The starting design was an 87-residue helical minibinder, set against a Lon N-terminal domain-containing protein from Candidatus Marsarchaeota group 2. Every structure here was modelled, and every verdict on binding is a prediction drawn from those models, with nothing measured.

The target sequence: MTLIPILPLTAVLYPKMMLPLFVCESKYRRLLRTHNVTGKALGVVLIKKAGEGPVVPYDIGTAAKVIATEDTEDGCFRVVMKGECKFRVNWIDYSKPILKAEVEPLKDDDGDPGEVEELKRRVEKAFRRYLAILEANGVSPPKELVHYLDPAQYSYLVADMLNLNLYEKQRLLAYTSTQERLRAELEFLSQIVDER

The starting binder: MTEEELLEELKRRVDKFAAKRFKDEKEREEFKDKAYKILERGKKKGPDSLLIEAVDIYKAMLKAAGVPGFSAYFILELFERRVRRKR

Computed backbone of the complex, before any changes:
Amino acid sequence: MTLIPILPLTAVLYPKMMLPLFVCESKYRRLLRTHNVTGKALGVVLIKKAGEGPVVPYDIGTAAKVIATEDTEDGCFRVVMKGECKFRVNWIDYSKPILKAEVEPLKDDDGDPGEVEELKRRVEKAFRRYLAILEANGVSPPKELVHYLDPAQYSYLVADMLNLNLYEKQRLLAYTSTQERLRAELEFLSQIVDER
Amino acid sequence: MTEEELLEELKRRVDKFAAKRFKDEKEREEFKDKAYKILERGKKKGPDSLLIEAVDIYKAMLKAAGVPGFSAYFILELFERRVRRKR
């Protein structure tokens, strides 16, 4: 049985991407400090419903490790987390203040290699205009965008860099099909680039 | 890459940004001085603090560039050696 602690957030974390957090609640500070020391993974999930009842997260999340921590003068905690792999939540144990979930790993399906590489190239072309803004402002693009990334990882990098609302970011995370994710990204890029 | 080399690389990236964003020399140097002090303070506190401050500076630069959604992912490679021990 593989139960991991899950951290329900108002943020979406993608594989291999970073998520900075500012945390003031003591139970979460203790959890994150412990996981920084041990290197154990925890699950990041987006909150779907919050209110009077139990927190209800989306059922696709990302396993993550704490990679940096710093105490603040006001007693809060600055944290950087790094995503590892995606998972599906099978069920959640609500019996303790820190939620735990049984999760199963999810692996992306690229489909036909030729088709997914062509789709990746189309997204790269559209994304180039967006990256030109970074270069014009003296910010170097990520080296992975300069060097080859496999299509699934590339799709997560693009998703992370797009200025999307949380629902849209979660939808991009949830695709198992790399091609579907890339097609959705291409559509977003065609809308955003025109406004620049 | 040593900690000093890492700090110098981060400063170089700040310099590149400031040169592109600020035409006025006084504004450019003020931005660079402020960023350098933040990075040096982070380095003195330790590698975790340096990473956290570098992320904050990059987020500020990206916001100023009109791309607030951009992740600071690309600086992760500069810290890779140290952060591997925490995984």

The binder's first helix lay along target residues E135 to S140. Its third helix crossed the target's strands, resting I52 on target A68, T69, E70 and R78, and pairing E53 and D56 with that arginine. The following loop brought binder V67, F70 and Y73 against a hydrophobic patch including target L134, L157 and M161, and the fourth helix reached target M18 and K82.

The first mutant combined S49Y and K86M, and relative to the running best, still the starting design, it was predicted to bind far worse. No reliable complex emerged. Binder S49 had hydrogen-bonded to target E70, while K86 only grazed the target. A tyrosine may be too long to replace that serine, though the two replacements cannot be separated.

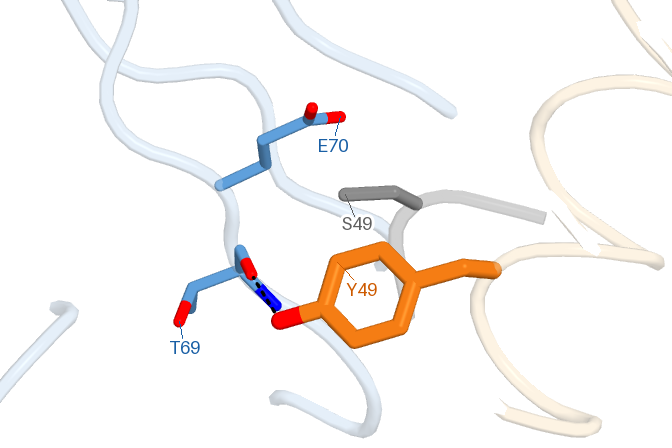
S49Y beside target T69 and E70, with the old side chain gray, the new one orange and target residues blue. In every panel, a dashed line is a polar contact in that particular model; a bond that most other predictions lack is treated as absent in the text.

D56W with R87D likely left complex formation about unaffected, and the starting design stayed. Binder position 56 traded its salt bridge with target R78 for tryptophan packing against target P20, and position 87 stayed clear of the target. New nonpolar contact may have offset the lost charge pair.

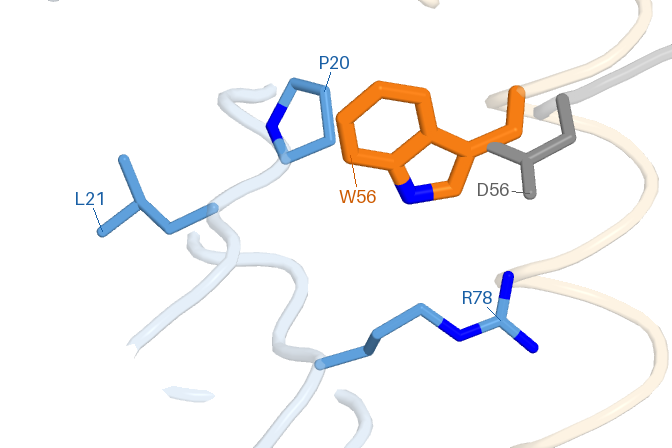
D56W with target P20, L21 and R78.

Bearing F17M, K45Y, S71Q and R87L, the binder was predicted to hold the target far less strongly. The model could not place it with confidence. Binder F17 had leaned on target V139 and S71 had hydrogen-bonded to target D160, whereas the other two contributed little, so the first pair are the likelier suspects.

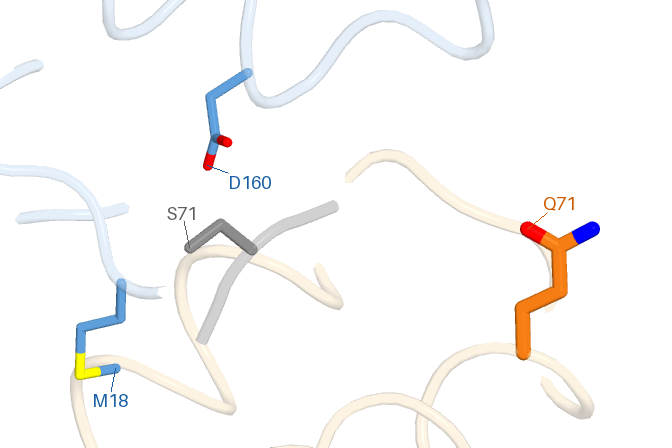
S71Q, laid onto the earlier pose, with target M18 and D160.

R21M with L51Q greatly weakened predicted binding. Binder M21 still touched target N137, but without the arginine's hydrogen bond. Binder L51 had nestled against target I67, which the glutamine only brushed. A polar amide is a poor partner for isoleucine, so either loss could have mattered.

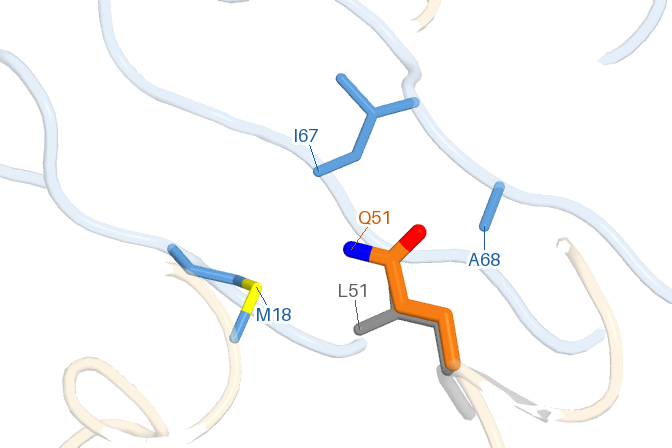
L51Q with target M18, I67 and A68.

Relative to the running best, S71N was expected to bind about the same, and it was not kept. The binder's asparagine gave up the hydrogen bond to target D160 and settled against target M161, while binder F70 gained contact with target P20. That hydrogen bond seemed replaceable here.

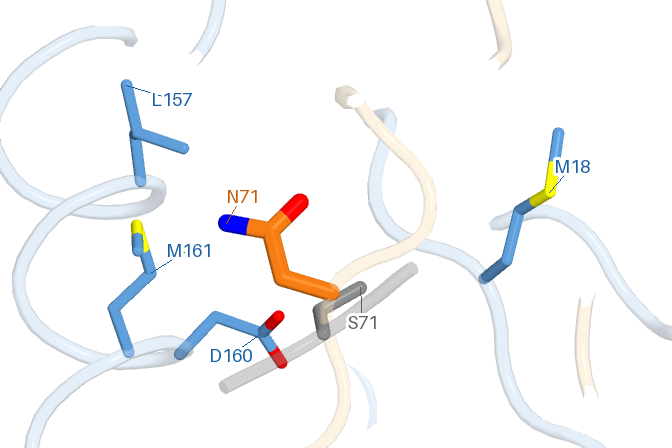
S71N with target M18, L157, D160 and M161.

K59R with F74D likely favored complex formation, and this became the running best. Binder F74 had lain against target V139 and P142; the aspartate touched P141 and P142 instead. Binder R59 made no lasting contact. Nearby, binder E77 moved away from the like charge of target E144 and met target L145. Relief of that repulsion may have helped, although it had also occurred with S71N without benefit.

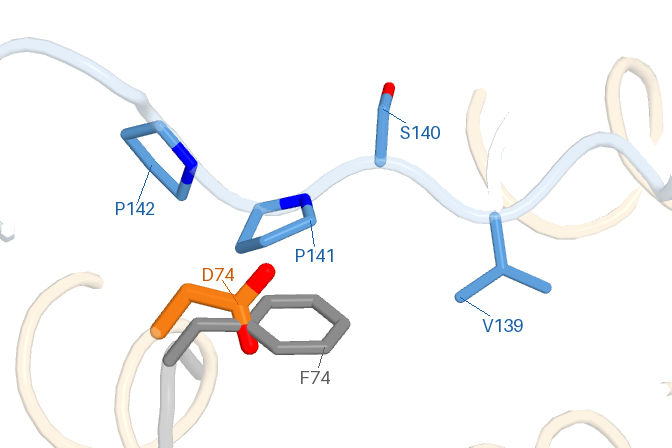
F74D with target V139, S140, P141 and P142.

Bearing I52H, Y58W, G69Y and R85Y, the binder was expected to attach far less strongly. Its pose shifted. Binder H52 kept target R78 and reached V79, but lost the isoleucine's hold on A68, T69 and E70. Binder W58 left target V139, Y69 only skimmed the region around target N163, and position 85 stayed unengaged. Several bulky rings at once may have spoiled the fit.

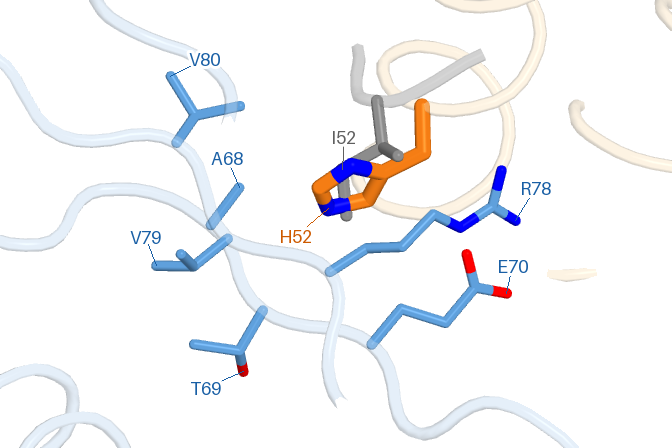
I52H with target A68, T69, E70, R78, V79 and V80.

I52Y, A65R, R85S and R87Q together sharply weakened binding in the model, which found no trustworthy pose. Binder I52 had sat on the target's strands and A65 against target N137, while the two arginines had no stable partners. Enlarging either contacting residue could have crowded the interface.

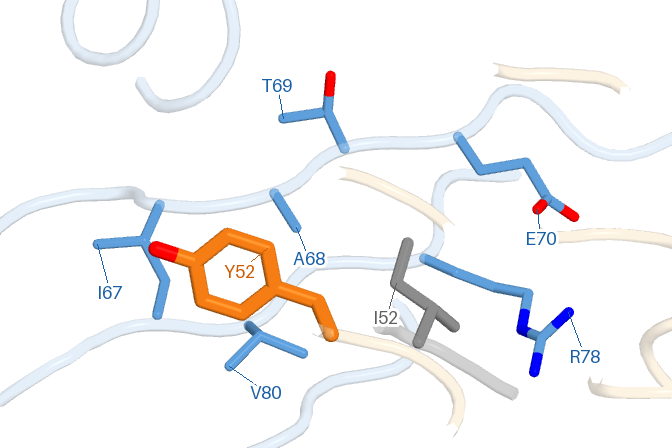
I52Y, laid onto the earlier pose, with target I67, A68, T69, E70, R78 and V80.

Relative to the running best, D48T with E53W was computed to bind much worse. No dependable arrangement was found. Binder D48 had hydrogen-bonded to the backbone of target T69, and E53 had formed a salt bridge with target R78. Removing both carboxylates plausibly cost more than was gained by ending the repulsion between binder E53 and target E70.

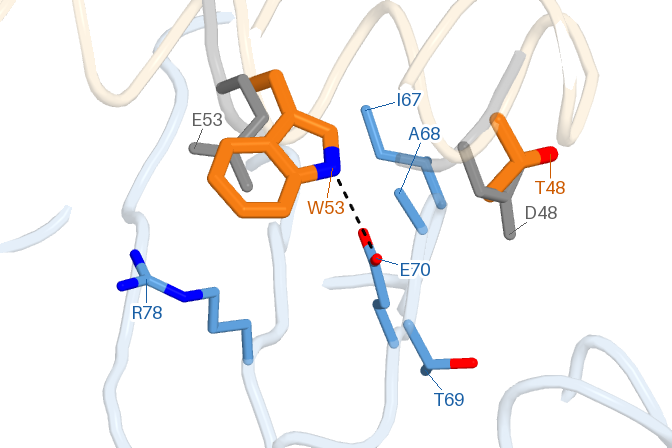
D48T and E53W with target I67, A68, T69, E70 and R78.

R13Y alone likely disfavored complex formation. Binder R13 had only brushed target G138 and P142, and the tyrosine rested against target S140. Binder Y58 and D74 gained hydrogen bonds to the target backbone, while E77 lost target L145. These contacts do not readily explain the decline.

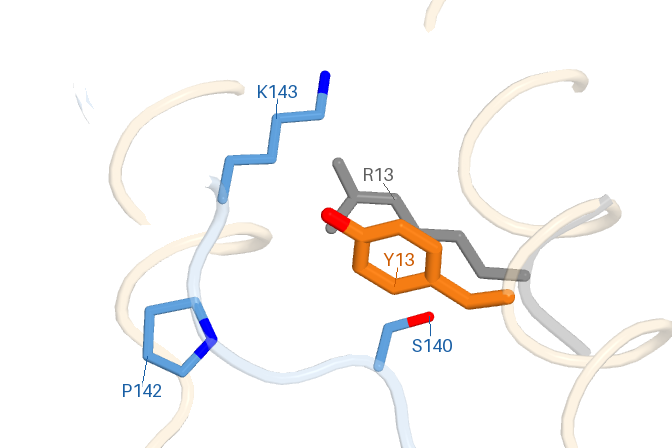
R13Y with target S140, P142 and K143.

Bearing R13Y together with P68D, G69S and L76Y, the binder was predicted to bind more strongly, and all four were carried forward. Binder Y13 now lay against target V139 and hydrogen-bonded to the backbone of S140. In the binder's loop, D68 made a backbone hydrogen bond to target N163, and S69 bonded to both the backbone and side chain of target D160, which glycine had hardly reached. Binder Y76 loosened the leucine's contacts with target M18 and K82. Since R13Y alone had hurt, the gain apparently needed at least one companion, perhaps through a better anchored loop.

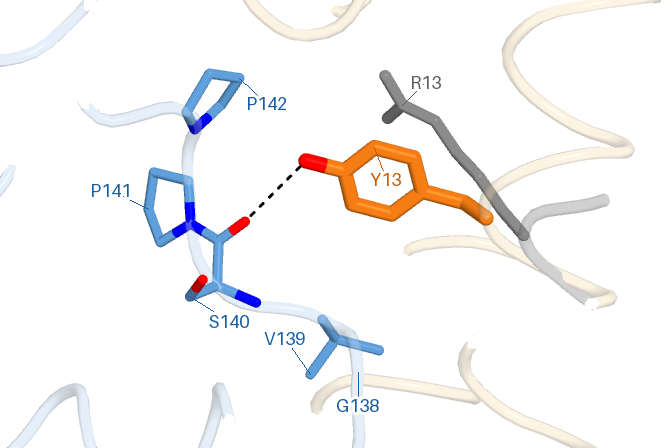
R13Y with target G138, V139, S140, P141 and P142.

E77L greatly weakened computed binding. By now binder E77 formed a salt bridge with target K16. The leucine lay against target L145 instead, and binder Y13 lost its hold on target V139 and S140. This single replacement suggests that the acid helped position the binder in a way that nonpolar contact could not.

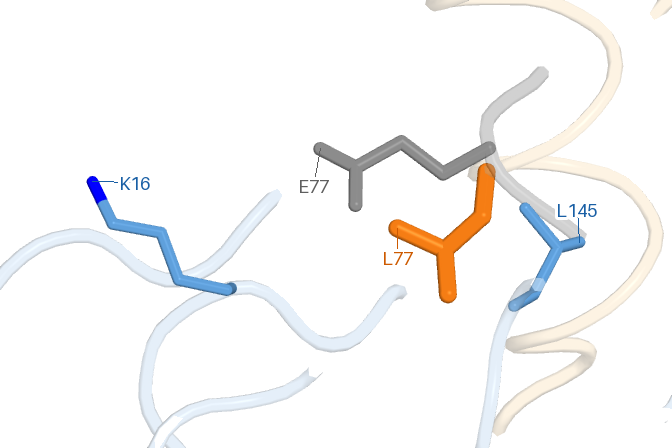
E77L with target K16 and L145.

Relative to the running best, F70E was predicted to bind better, and it took over. Both side chains at binder position 70 touched target A11. Elsewhere, binder F79 gained target P142, while V55 lost target V80 and L78 lost target P141. The ring was evidently dispensable by this stage, but the contacts leave the glutamate's advantage unexplained.

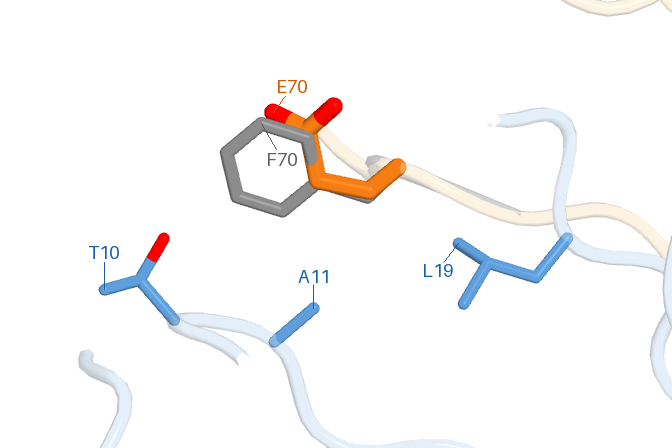
F70E with target T10, A11 and L19.

R21Y, S49D, E70M and S71I likely disfavored complex formation heavily. The model gave no convincing pose. Binder S49 and S71 had hydrogen-bonded to target E70 and D160; aspartate would face the first with a like charge, and isoleucine offers the second no side-chain donor. The lesser contacts of binder R21 with target N137 and binder E70 with target A11 were also at stake.

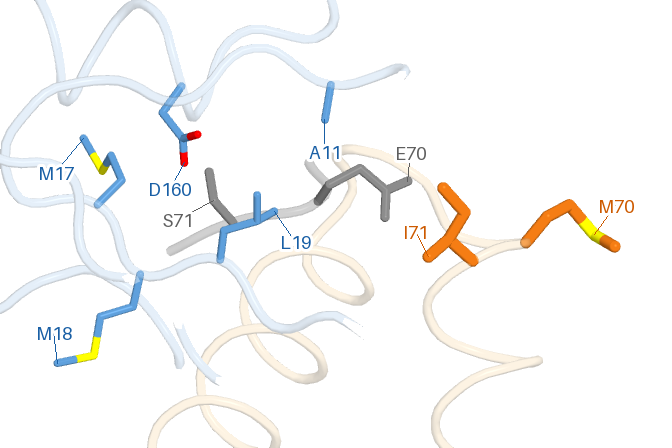
S71I and E70M, laid onto the earlier pose, with target A11, M17, M18, L19 and D160.

Bearing A72M and R82Y, the binder was modelled as binding far less strongly. Binder A72 had shared a backbone hydrogen bond with target M18, which the methionine merely grazed as the pose moved. Binder position 82 lost its faint contact with target P142 and E144. Such close backbone pairing may leave room only for a small side chain.

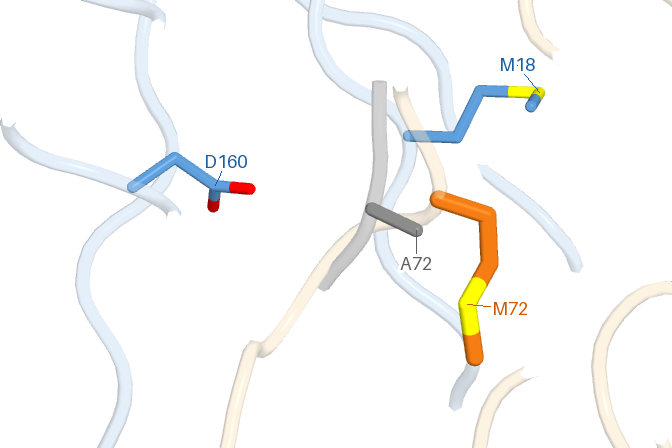
A72M with target M18 and D160.

Y13L, I52W, D56L and E70I severely weakened predicted binding. The binder had no well-defined placement. These replacements removed binder Y13 from target V139 and S140, enlarged I52 on the strands, and took the acids from beside target R78 and A11. An earlier mutant had tolerated losing D56, so that loss alone seems an unlikely explanation.

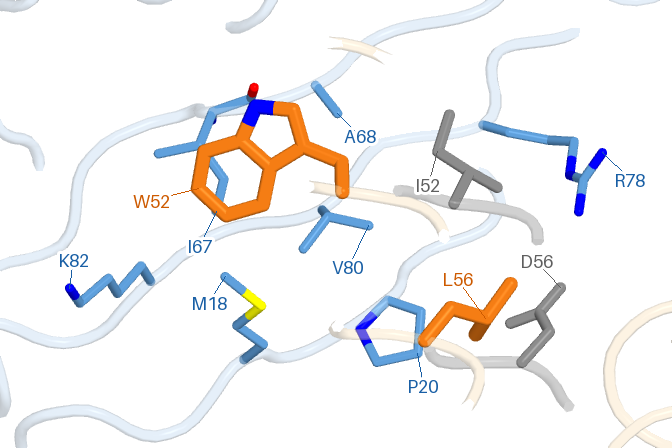
I52W and D56L, laid onto the earlier pose, with target M18, P20, I67, A68, R78, V80 and K82.

Relative to the running best, the mutant with Y13T, V67Q, Y73H and E77D was expected to bind far worse. The binder shifted, T13 lost target V139 and S140, and Q67 left target L134 and M161. Binder Y73 had nestled among target K16, M17, L145, L149, Q153 and L157, but histidine held none of them. Binder D77 lost the salt bridges to target K16 and K82, perhaps for lack of reach, though the shift blurs individual causes.

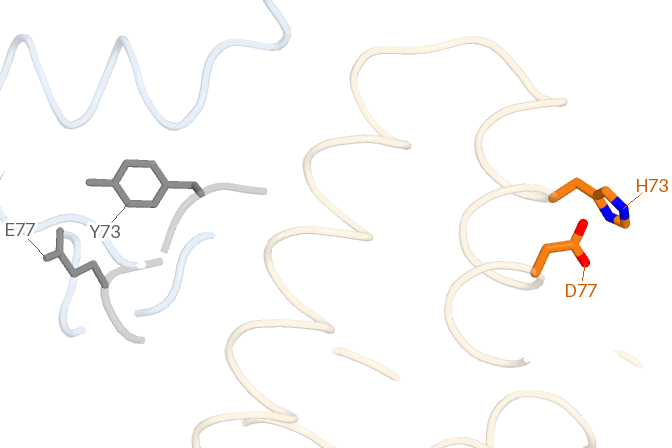
Y73H and E77D, with the old binder laid onto the new pose and no target residue close enough to draw.

Y13R, V67S, S71E and R82Y likely disfavored complex formation by a wide margin. No credible pose was obtained. Binder Y13 lost the ring that had met target V139, and position 82 had been peripheral. Serine at binder 67 would poorly cover target L134 and M161, and glutamate at 71 would put a negative charge beside target D160. Any of these could have contributed.

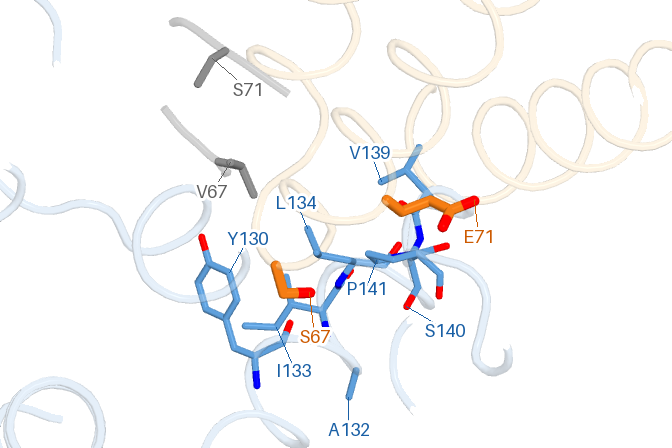
V67S and S71E, laid onto the earlier pose, with target Y130, A132, I133, L134, V139, S140 and P141.

The best design overall was the F70E mutant, carrying R13Y, K59R, P68D, G69S, F70E, F74D and L76Y. It was predicted to bind far better than the start, with a confidently modelled interface in which binder D74 now paired with the backbone of target K16 and formed a salt bridge with target K82.

Its sequence: MTEEELLEELKRYVDKFAAKRFKDEKEREEFKDKAYKILERGKKKGPDSLLIEAVDIYRAMLKAAGVDSESAYDIYELFERRVRRKR

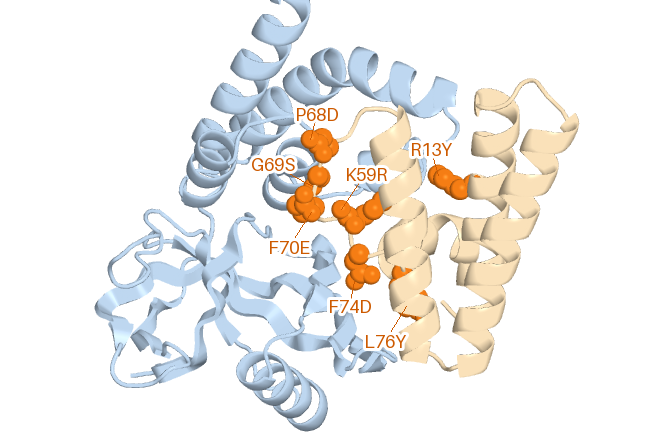
The whole final complex, with the target pale blue, the binder pale orange and side chains that differ from the start as orange spheres.

For this target, the predictions favor compact hydrophobic residues at binder 51 and 52 on the strands, valine at 67 against target L134 and M161, and tyrosine at 73 by target M17 and L157. They favor small residues in the loop: serines at binder 69 and 71 for target D160, and alanine at 72 beside the backbone of target M18. Acids at binder 74 and 77 suit target K16 and K82, those at 53 and 56 meet target R78, and glutamate outdid phenylalanine at 70. Tyrosine at binder 13 suits target V139 and S140, but appeared only to pay alongside other changes.

The predictions argue against large rings at binder 52, polar residues on the hydrophobic patches, and acids at 49 or 71 facing the target's own acids, although these warnings come from combined replacements. The clearest single caution is against trading the glutamate at binder 77 for leucine.